# Reading an antibody interface with a PqqD family protein

The target is a PqqD family protein from Oceanospirillaceae.

Target sequence: MNPDSPHWVPSLAPGIRLYFDDQSRRWVVKAPQQVVFLDPLSLDVLRACDGDRSLMQIALYMDALEHRPGRAWLEVVSDVVRHFESRGMLRCRLASSVLALTGR

Starting antibody Fv, each chain numbered sequentially: VH: QVQLVESGGGLVKPGGSLRLSCAASGFTLSKYKMNWVRQAPGKGLEWVGRISRKARGGTTDHAAPVKGRFAISRDDSENTLYLQMNSLKTEDTAVYYCTTLSFLFTKNTFVGFDVWGQGTMVTVSS VL: DIQMTQSPSSLSASVGDRVTITCRAGQSIYEFLNWYQQKPGKAPKLLIYAAFNLQSGVPSRFSGSGSGTDFTLTISSLQREDFATYYCQQFYSGWSFGGGTKVEIK

The predicted pose of the binder on its target:
């Protein structure tokens, strides 16, 4: 099973955006039919999901922001991305360099 | 110019103490977690410990051989990192480096921010 | 701690040779492995980050490969300035370094 592959490139799904709600003073992911409140970790990960960064690059970015004793950032990032992908709020593609490598 | 400069090394007897300093210039230390790495003469690199940013609690982590004897601290207002070394042993003899590695997004490019000091020599000998 | 086993510990090579250095992690570290070059009396310098990414300013004759537990640094055509000691370093969980590979001129 390869859900933890460092080569997936997440982006916000169509119609999904990050939004600061002034009333609640919380960041949310806003979808056409729902609003989900974000904890700081999920916010940082989702902000990095720009369709140009792989899970590896997001993990390297998060490691620069915060050290997590006893945890690997790729696992944390993968869990967050998988969670929001399962809710239809992210989509993932394989990086072009990985597609070339898999054809070796 | 981005720079880290270690100081405070020297000769000390076993059981003694030293405090190393690492002065940063050309960048803001408070934005980065920092590491100490040492290298015994003719030997490889050995991680000593790390301190997180104060914004994230300023927590420290140390390698097993130095745990309880060494303490990392930072003074972000002075742009300076410290390593307090107590109960020194001959096997602590090494060049000590302060260093950071982080990754930046700049102009569609993902780049490593790799900074090392020149090192300071600590010699523990009777 | 994640143990890093680096081999060979030293090698001799001529200018123009292809040089291969290997590093094995005691558990999967995915691609969270860096390669450093260190010349005598100098601090280490980052060459390759995250298994295969070339650091800015590093010549393209350097390349990295591998994933999981087995990693390779390759110098495609050795130059005089490449005689140095090379270290792998995992950063998946804390930091730890391989024992180093000294590359000497034959």
């Amino acid at each position: 099973m390869n859900p933890d592959s460092p080569h997936w490139v997440p982006s916000l799904a169509p119609g999904i955006r990050l939004y600061f709600d002034d009333q609640s003073r919380r960041w949310v992911v806003k979808a056409p039919q729902q609003v989900v409140f974000l904890d700081p970790l999920s916010l940082d990960v989702l902000r990095a999901c720009d369709g140009d960064r792989s899970l590896m690059q997001i993990a390297l970015y998060m490691d620069a922001l915060e050290h997590r004793p006893g945890r690997a950032w790729l696992e944390v990032v993968s869990d967050v991305v998988r969670h929001f992908e399962s809710r239809g709020m992210l989509r993932c593609r394989l990086a072009s360099s990985v597609l070339a490598l898999t054809g070796r | 110019q981005v720079q880290l400069v270690e100081s405070g090394g020297g000769l000390v007897k076993p059981g003694g103490s030293l405090r190393l300093s690492c002065a940063a210039s050309g960048f803001t230390l408070s934005k980065y977690k920092m590491n100490w790495v040492r290298q015994a003469p003719g030997k490889g690199l050995e991680w000593v410990g790390r301190i997180s940013r104060k914004a994230r609690g300023g927590t420290t982590d140390h390698a097993a051989p130095v745990k309880g004897r060494f303490a990392i601290s930072r003074d972000d207002s002075e742009n300076t990192l410290y390593l307090q070394m107590n109960s020194l042993k001959t096997e602590d003899t090494a060049v000590y480096y302060c260093t950071t590695l982080s990754f930046l997004f700049t102009k569609n490019t993902f780049v490593g921010f790799d900074v090392w000091g020149q090192g300071t020599m600590v010699t523990v000998s009777s | 701690d994640i143990q890093m086993t680096q081999s060979p510990s030293s090698l001799s090579a001529s200018v123009g040779d292809r040089v291969t250095i290997t590093c094995r992690a005691g558990q999967s570290i995915y691609e969270f492995l860096n390669w450093y070059q260190q010349k005598p009396g100098k601090a280490p310098k980052l060459l390759i980050y995250a298994a295969f990414n070339l650091q800015s300013g590093v010549p393209s004759r350097f390349s990295g490969s591998g994933s999981g537990t087995d990693f390779t640094l390759t110098i495609s055509s050795l130059q005089r300035e490449d005689f140095a000691t090379y270290y792998c370093q995992q950063f998946y969980s804390g930091w730890s370094f391989g024992g180093g590979t000294k590359v000497e001129i034959k």

All structures and binding effects described here are computed predictions, not measurements.

## The light-chain aromatics and CDR-H3

Q: Light-chain F32 rests against target M56, A59 and L74. Does F32→Y leave predicted binding unchanged?

A: No, predicted binding goes down, and no reliable pose emerges. The added hydroxyl may be hard to accommodate in this nonpolar patch. The starting design remains the running best.

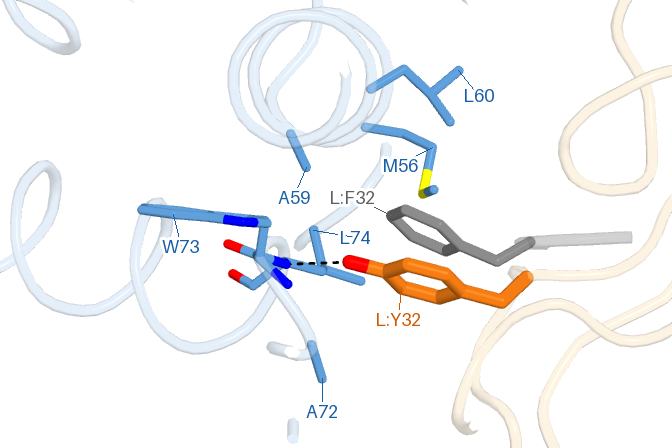
Light-chain F32→Y near target M56, A59 and L74, with the old side chain gray, the new one orange and target residues blue. Dashes in these pictures mark polar contacts in a single prediction; some don't hold up in repeat predictions, and the text doesn't count them.

Q: Heavy-chain S102 touches target A64. After S102→N, is the antibody predicted to bind more or less avidly?

A: More avidly, by prediction, and this becomes the running best. Asparagine also touches target A64, so the contacts alone do not explain the gain.

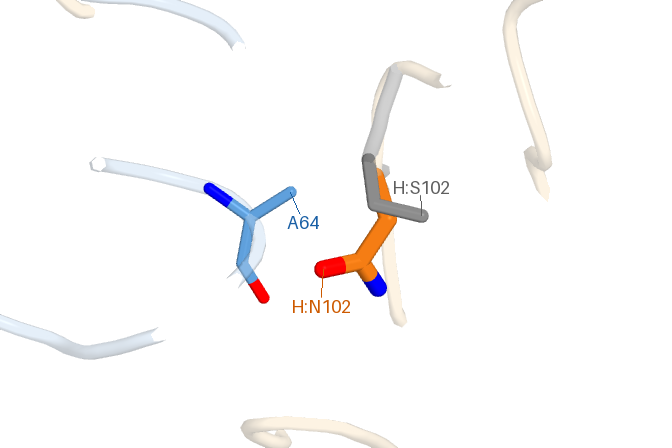
Heavy-chain S102→N beside target A64.

Q: Light-chain F32 meets target M56, A59, L60 and L74, while light-chain Y92 touches target A72 and L74 and hydrogen-bonds to E75. What happens to modelled binding with F32→D/Y92→T?

A: It likely falls sharply. No dependable pose is found. Removing both rings and placing a charge against nonpolar surface could each be costly, but their effects cannot be separated.

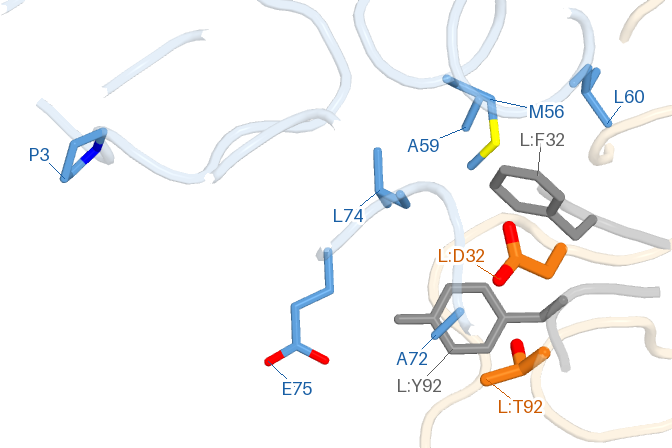
Light-chain F32→D/Y92→T near target M56, L60, L74 and E75.

Q: Light-chain Y30 lies against target P6 and L74 and hydrogen-bonds to the P3 backbone. So if I introduce Y30→R, does predicted binding go down?

A: Yes, it is predicted to drop steeply, and the pose becomes uncertain. Flexible, charged arginine is probably a poor substitute for a flat ring against proline and leucine.

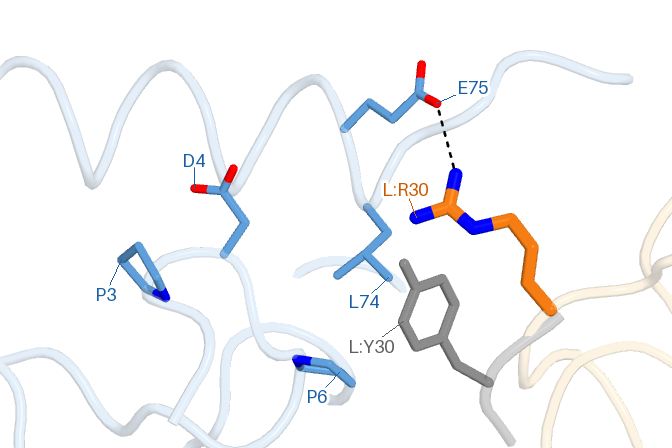
Light-chain Y30→R near target P3, P6 and L74.

Q: Light-chain Y92→F removes the hydroxyl from a residue that touches target A72 and L74 and hydrogen-bonds to E75. Is this design predicted to bind worse than the running best?

A: Yes, far worse in the prediction, with no trustworthy pose. Since the ring survives, the hydroxyl appears important, probably through its bond to target E75.

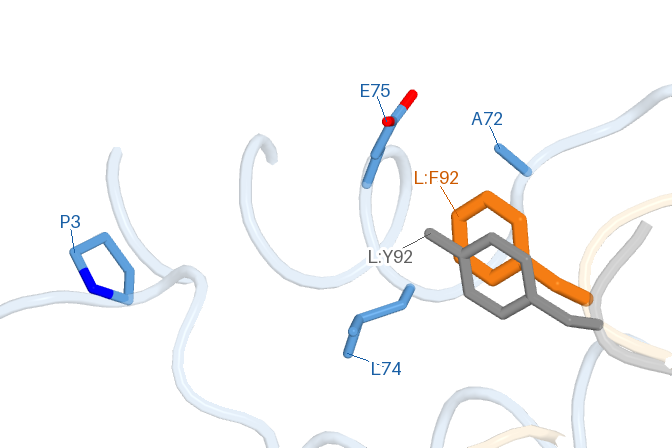
Light-chain Y92→F near target A72, L74 and E75.

## CDR-H2 and CDR-L1

Q: Heavy-chain R53 touches target L65 and hydrogen-bonds to its backbone. Is R53→L expected to bind worse than the running best?

A: No, it is expected to bind better, and the change is kept. Leucine still touches target L65, without the hydrogen bond. Nonpolar contact may suit this spot better than a charge that must shed water.

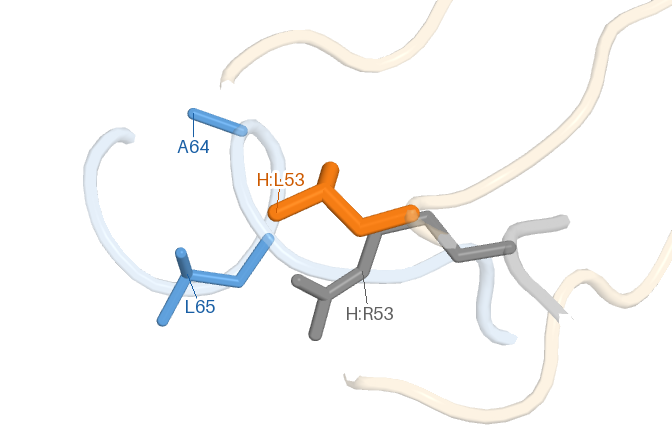
Heavy-chain R53→L beside target A64 and L65.

Q: Heavy-chain T59 grazes target H67, and light-chain Y30 covers target P6 and L74. Does T59→A/Y30→S leave predicted binding unchanged?

A: No, predicted binding falls a long way. The pose shifts: heavy-chain A59 meets target H67, which heavy-chain R50 and D61 release. Light-chain A50 gains target M56, while light-chain S30 only brushes target L74. Losing the ring is a plausible cause, as with Y30→R, though either change could contribute.

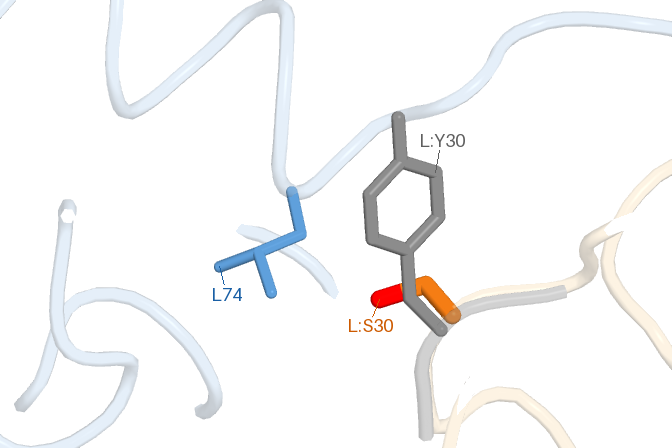
Light-chain Y30→S near target L74, with the old binder superimposed on the new pose.

## CDR-H3 and CDR-L3

Q: Heavy-chain F110 contacts target Q57 and L60. After F110→L, does the modelled antibody bind more or less avidly?

A: Apparently neither; predicted binding looks unchanged, so the running best stands. Leucine keeps target L60 and loses Q57, suggesting that the ring is dispensable.

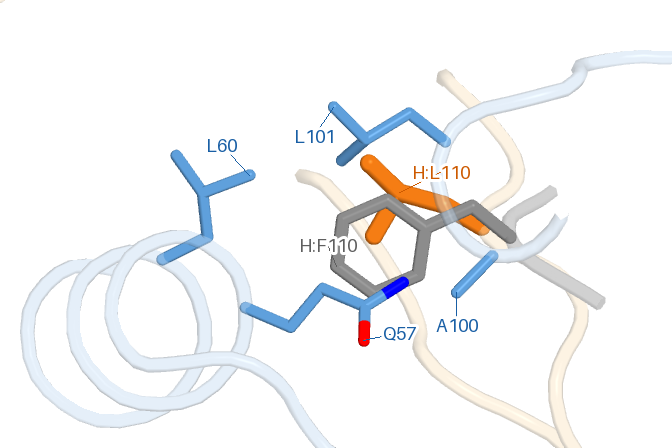
Heavy-chain F110→L near target Q57 and L60.

Q: Heavy-chain F110 contacts target Q57 and L60, and light-chain S93 just reaches target A72. What happens to computed binding with F110→L/S93→N?

A: It likely goes up, and both changes carry forward. Heavy-chain L110 touches target L60, while light-chain N93 settles against target R71 and A72. Because F110→L alone makes little difference, asparagine's longer reach probably supplies the gain.

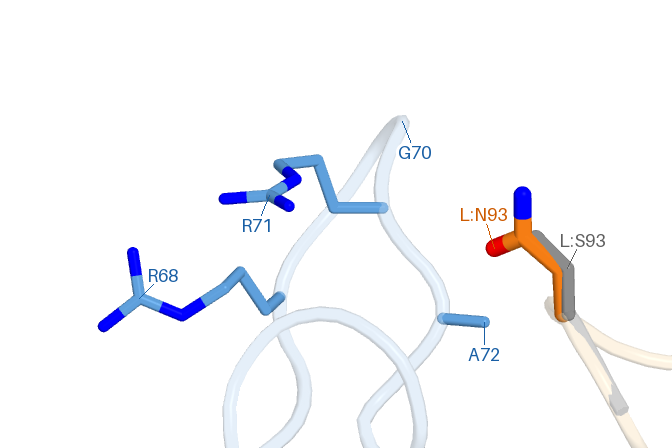
Light-chain S93→N near target R71 and A72.

## Around target L65 and L74

Q: Heavy-chain L53 leans on target L65. So if I introduce L53→V, does predicted binding go down?

A: No, the prediction holds steady, and leucine stays. Valine touches target L65 too, and their backbones form a hydrogen bond. Either aliphatic side chain seems adequate.

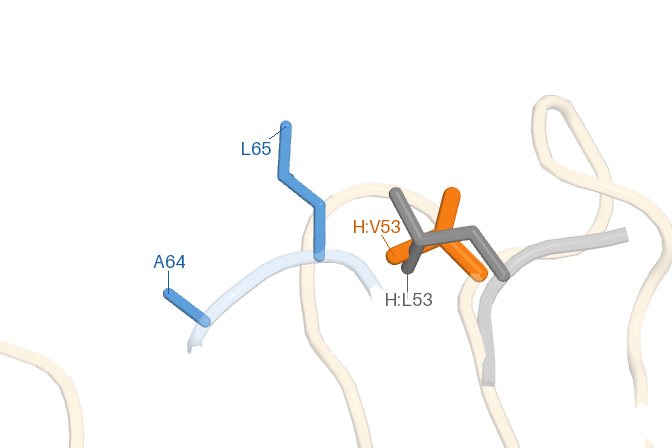
Heavy-chain L53→V beside target A64 and L65.

Q: Heavy-chain L53 and R56 touch target L65, and R56 forms salt bridges with target D44 and E66. Light-chain F32 covers target M56, A59, L60 and L74. My colleague expects L53→F/R56→Y/F32→Y to bind more poorly than the running best. Do the predictions agree?

A: Yes, predicted binding is much weaker, with no convincing pose. F32→Y is unfavorable alone, and removing the salt bridges may add to the cost. Neither heavy-chain change is isolated here.

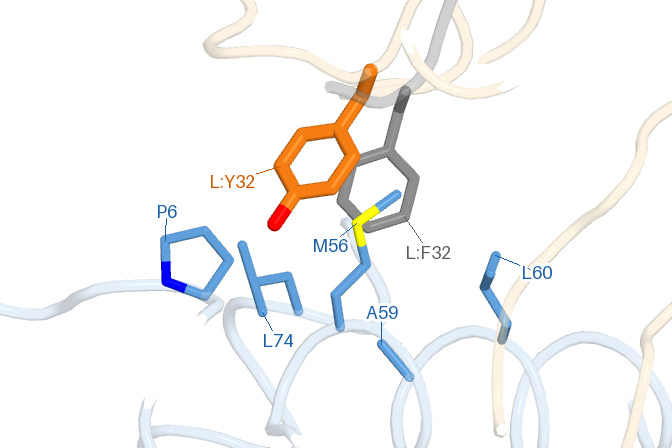
Light-chain F32→Y near target M56, A59, L60 and L74, with the variant superimposed on the earlier pose.

Q: Light-chain Y92 touches target A72 and L74 and hydrogen-bonds to E75. Is Y92→D predicted to bind worse than the running best?

A: Yes, predicted binding is worse. Aspartate instead engages target R68 through a salt bridge and a hydrogen bond from its own backbone. Other contacts rearrange, with light-chain Y30 trading target P6 for A72 and light-chain N93 losing target A72. The new bonds apparently cannot replace what tyrosine offers.

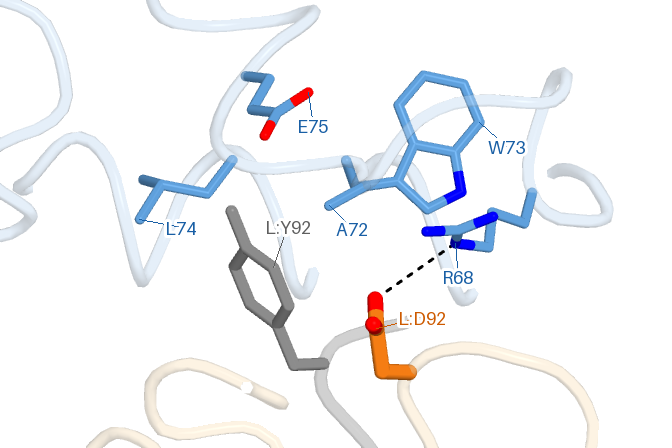
Light-chain Y92→D near target R68, A72 and E75.

Q: Heavy-chain K107 skims target D52. Light-chain F32 covers target M56, A59, L60 and L74, and light-chain N93 meets target R71 and A72. Does K107→P/F32→Y/N93→G leave predicted binding unchanged?

A: No, predicted binding drops greatly, and the antibody cannot be placed reliably. F32→Y is again a suspect. Glycine also removes a contacting side chain and proline may distort CDR-H3, so the cost may be shared.

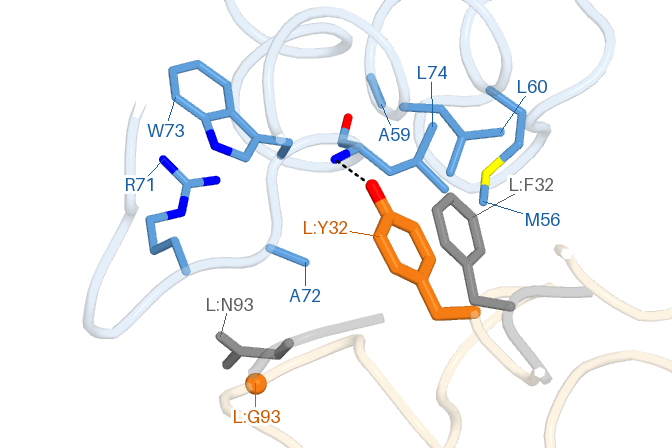
Light-chain F32→Y/N93→G near target M56, L60, R71 and A72.

## Around target H67 and L60

Q: Heavy-chain R50 and S52 contact target H67 and E66, respectively. After R50→D/S52→N, is the antibody expected to bind more or less avidly?

A: Much less avidly, by prediction. In a shifted pose, heavy-chain D50 has no stable partner and N52 only grazes target H67. Heavy-chain L53 and D61 also lose their packing. Swapping positive charge for negative near acidic target E66 may be responsible, though neither change is tested alone.

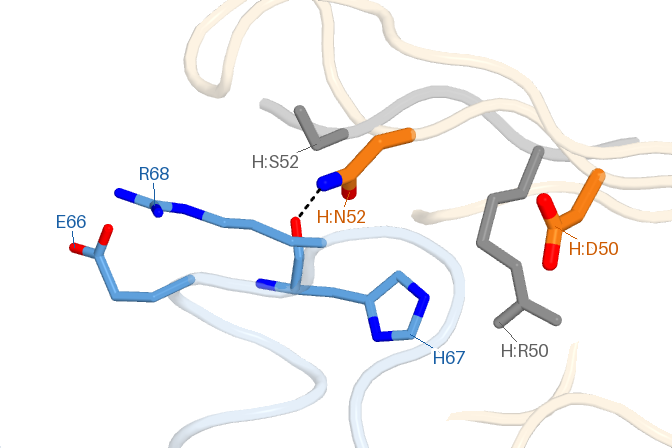
Heavy-chain R50→D/S52→N near target E66, H67 and R68.

Q: Heavy-chain T109 and G112 make no lasting target contact, while light-chain F91 touches target L60. What happens to modelled binding with T109→K/G112→V/F91→I?

A: It likely goes up, and all three changes are kept. Heavy-chain K109 and V112 still lack lasting contacts, light-chain I91 hardly reaches target L60, and heavy-chain L53 loses target L65. These contacts do not explain the gain; an effect on loop shape is one possibility.

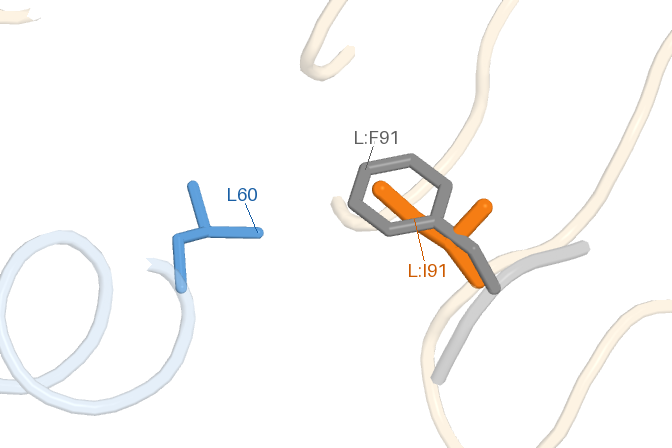
Light-chain F91→I beside target L60.

## The whole interface

The best design combines heavy-chain R53→L/S102→N/T109→K/F110→L/G112→V with light-chain F91→I/S93→N. It is predicted to bind far better than the start, with a confidently modelled interface.

Final sequence: VH: QVQLVESGGGLVKPGGSLRLSCAASGFTLSKYKMNWVRQAPGKGLEWVGRISLKARGGTTDHAAPVKGRFAISRDDSENTLYLQMNSLKTEDTAVYYCTTLNFLFTKNKLVVFDVWGQGTMVTVSS VL: DIQMTQSPSSLSASVGDRVTITCRAGQSIYEFLNWYQQKPGKAPKLLIYAAFNLQSGVPSRFSGSGSGTDFTLTISSLQREDFATYYCQQIYNGWSFGGGTKVEIK

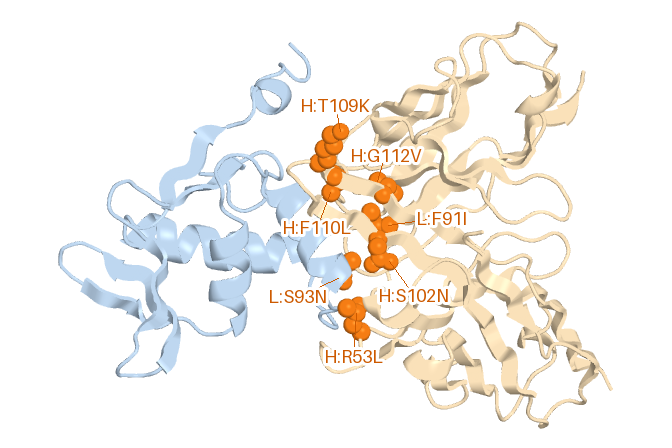
The final complex, with the target pale blue, the binder pale orange and side chains that differ from the start as orange spheres.

On the light chain, the predictions favor aromatics around target L74: tyrosine at 30, phenylalanine at 32, and tyrosine at 92 for its hydrogen bond to target E75. Light-chain N93 adds contact with target A72, and light-chain E31, never varied, hydrogen-bonds to target H7.

On the heavy chain, they favor leucine or valine at 53 and asparagine at 102, and tolerate leucine at 110. Positive heavy-chain residues meet target acids, K33 pairing with target D63 and R56 with target D44 and E66. Heavy-chain R50 and D61 hold target H67, while heavy-chain F103 and F105 cover target L60 and Y61. None of these six is changed alone, so their roles are inferred mainly from contacts.

The predictions argue against adding a hydroxyl at light-chain 32, removing it at light-chain 92, or replacing the rings around target L74 with small or charged residues. More tentatively, they discourage giving up the arginines at heavy-chain 50 and 56.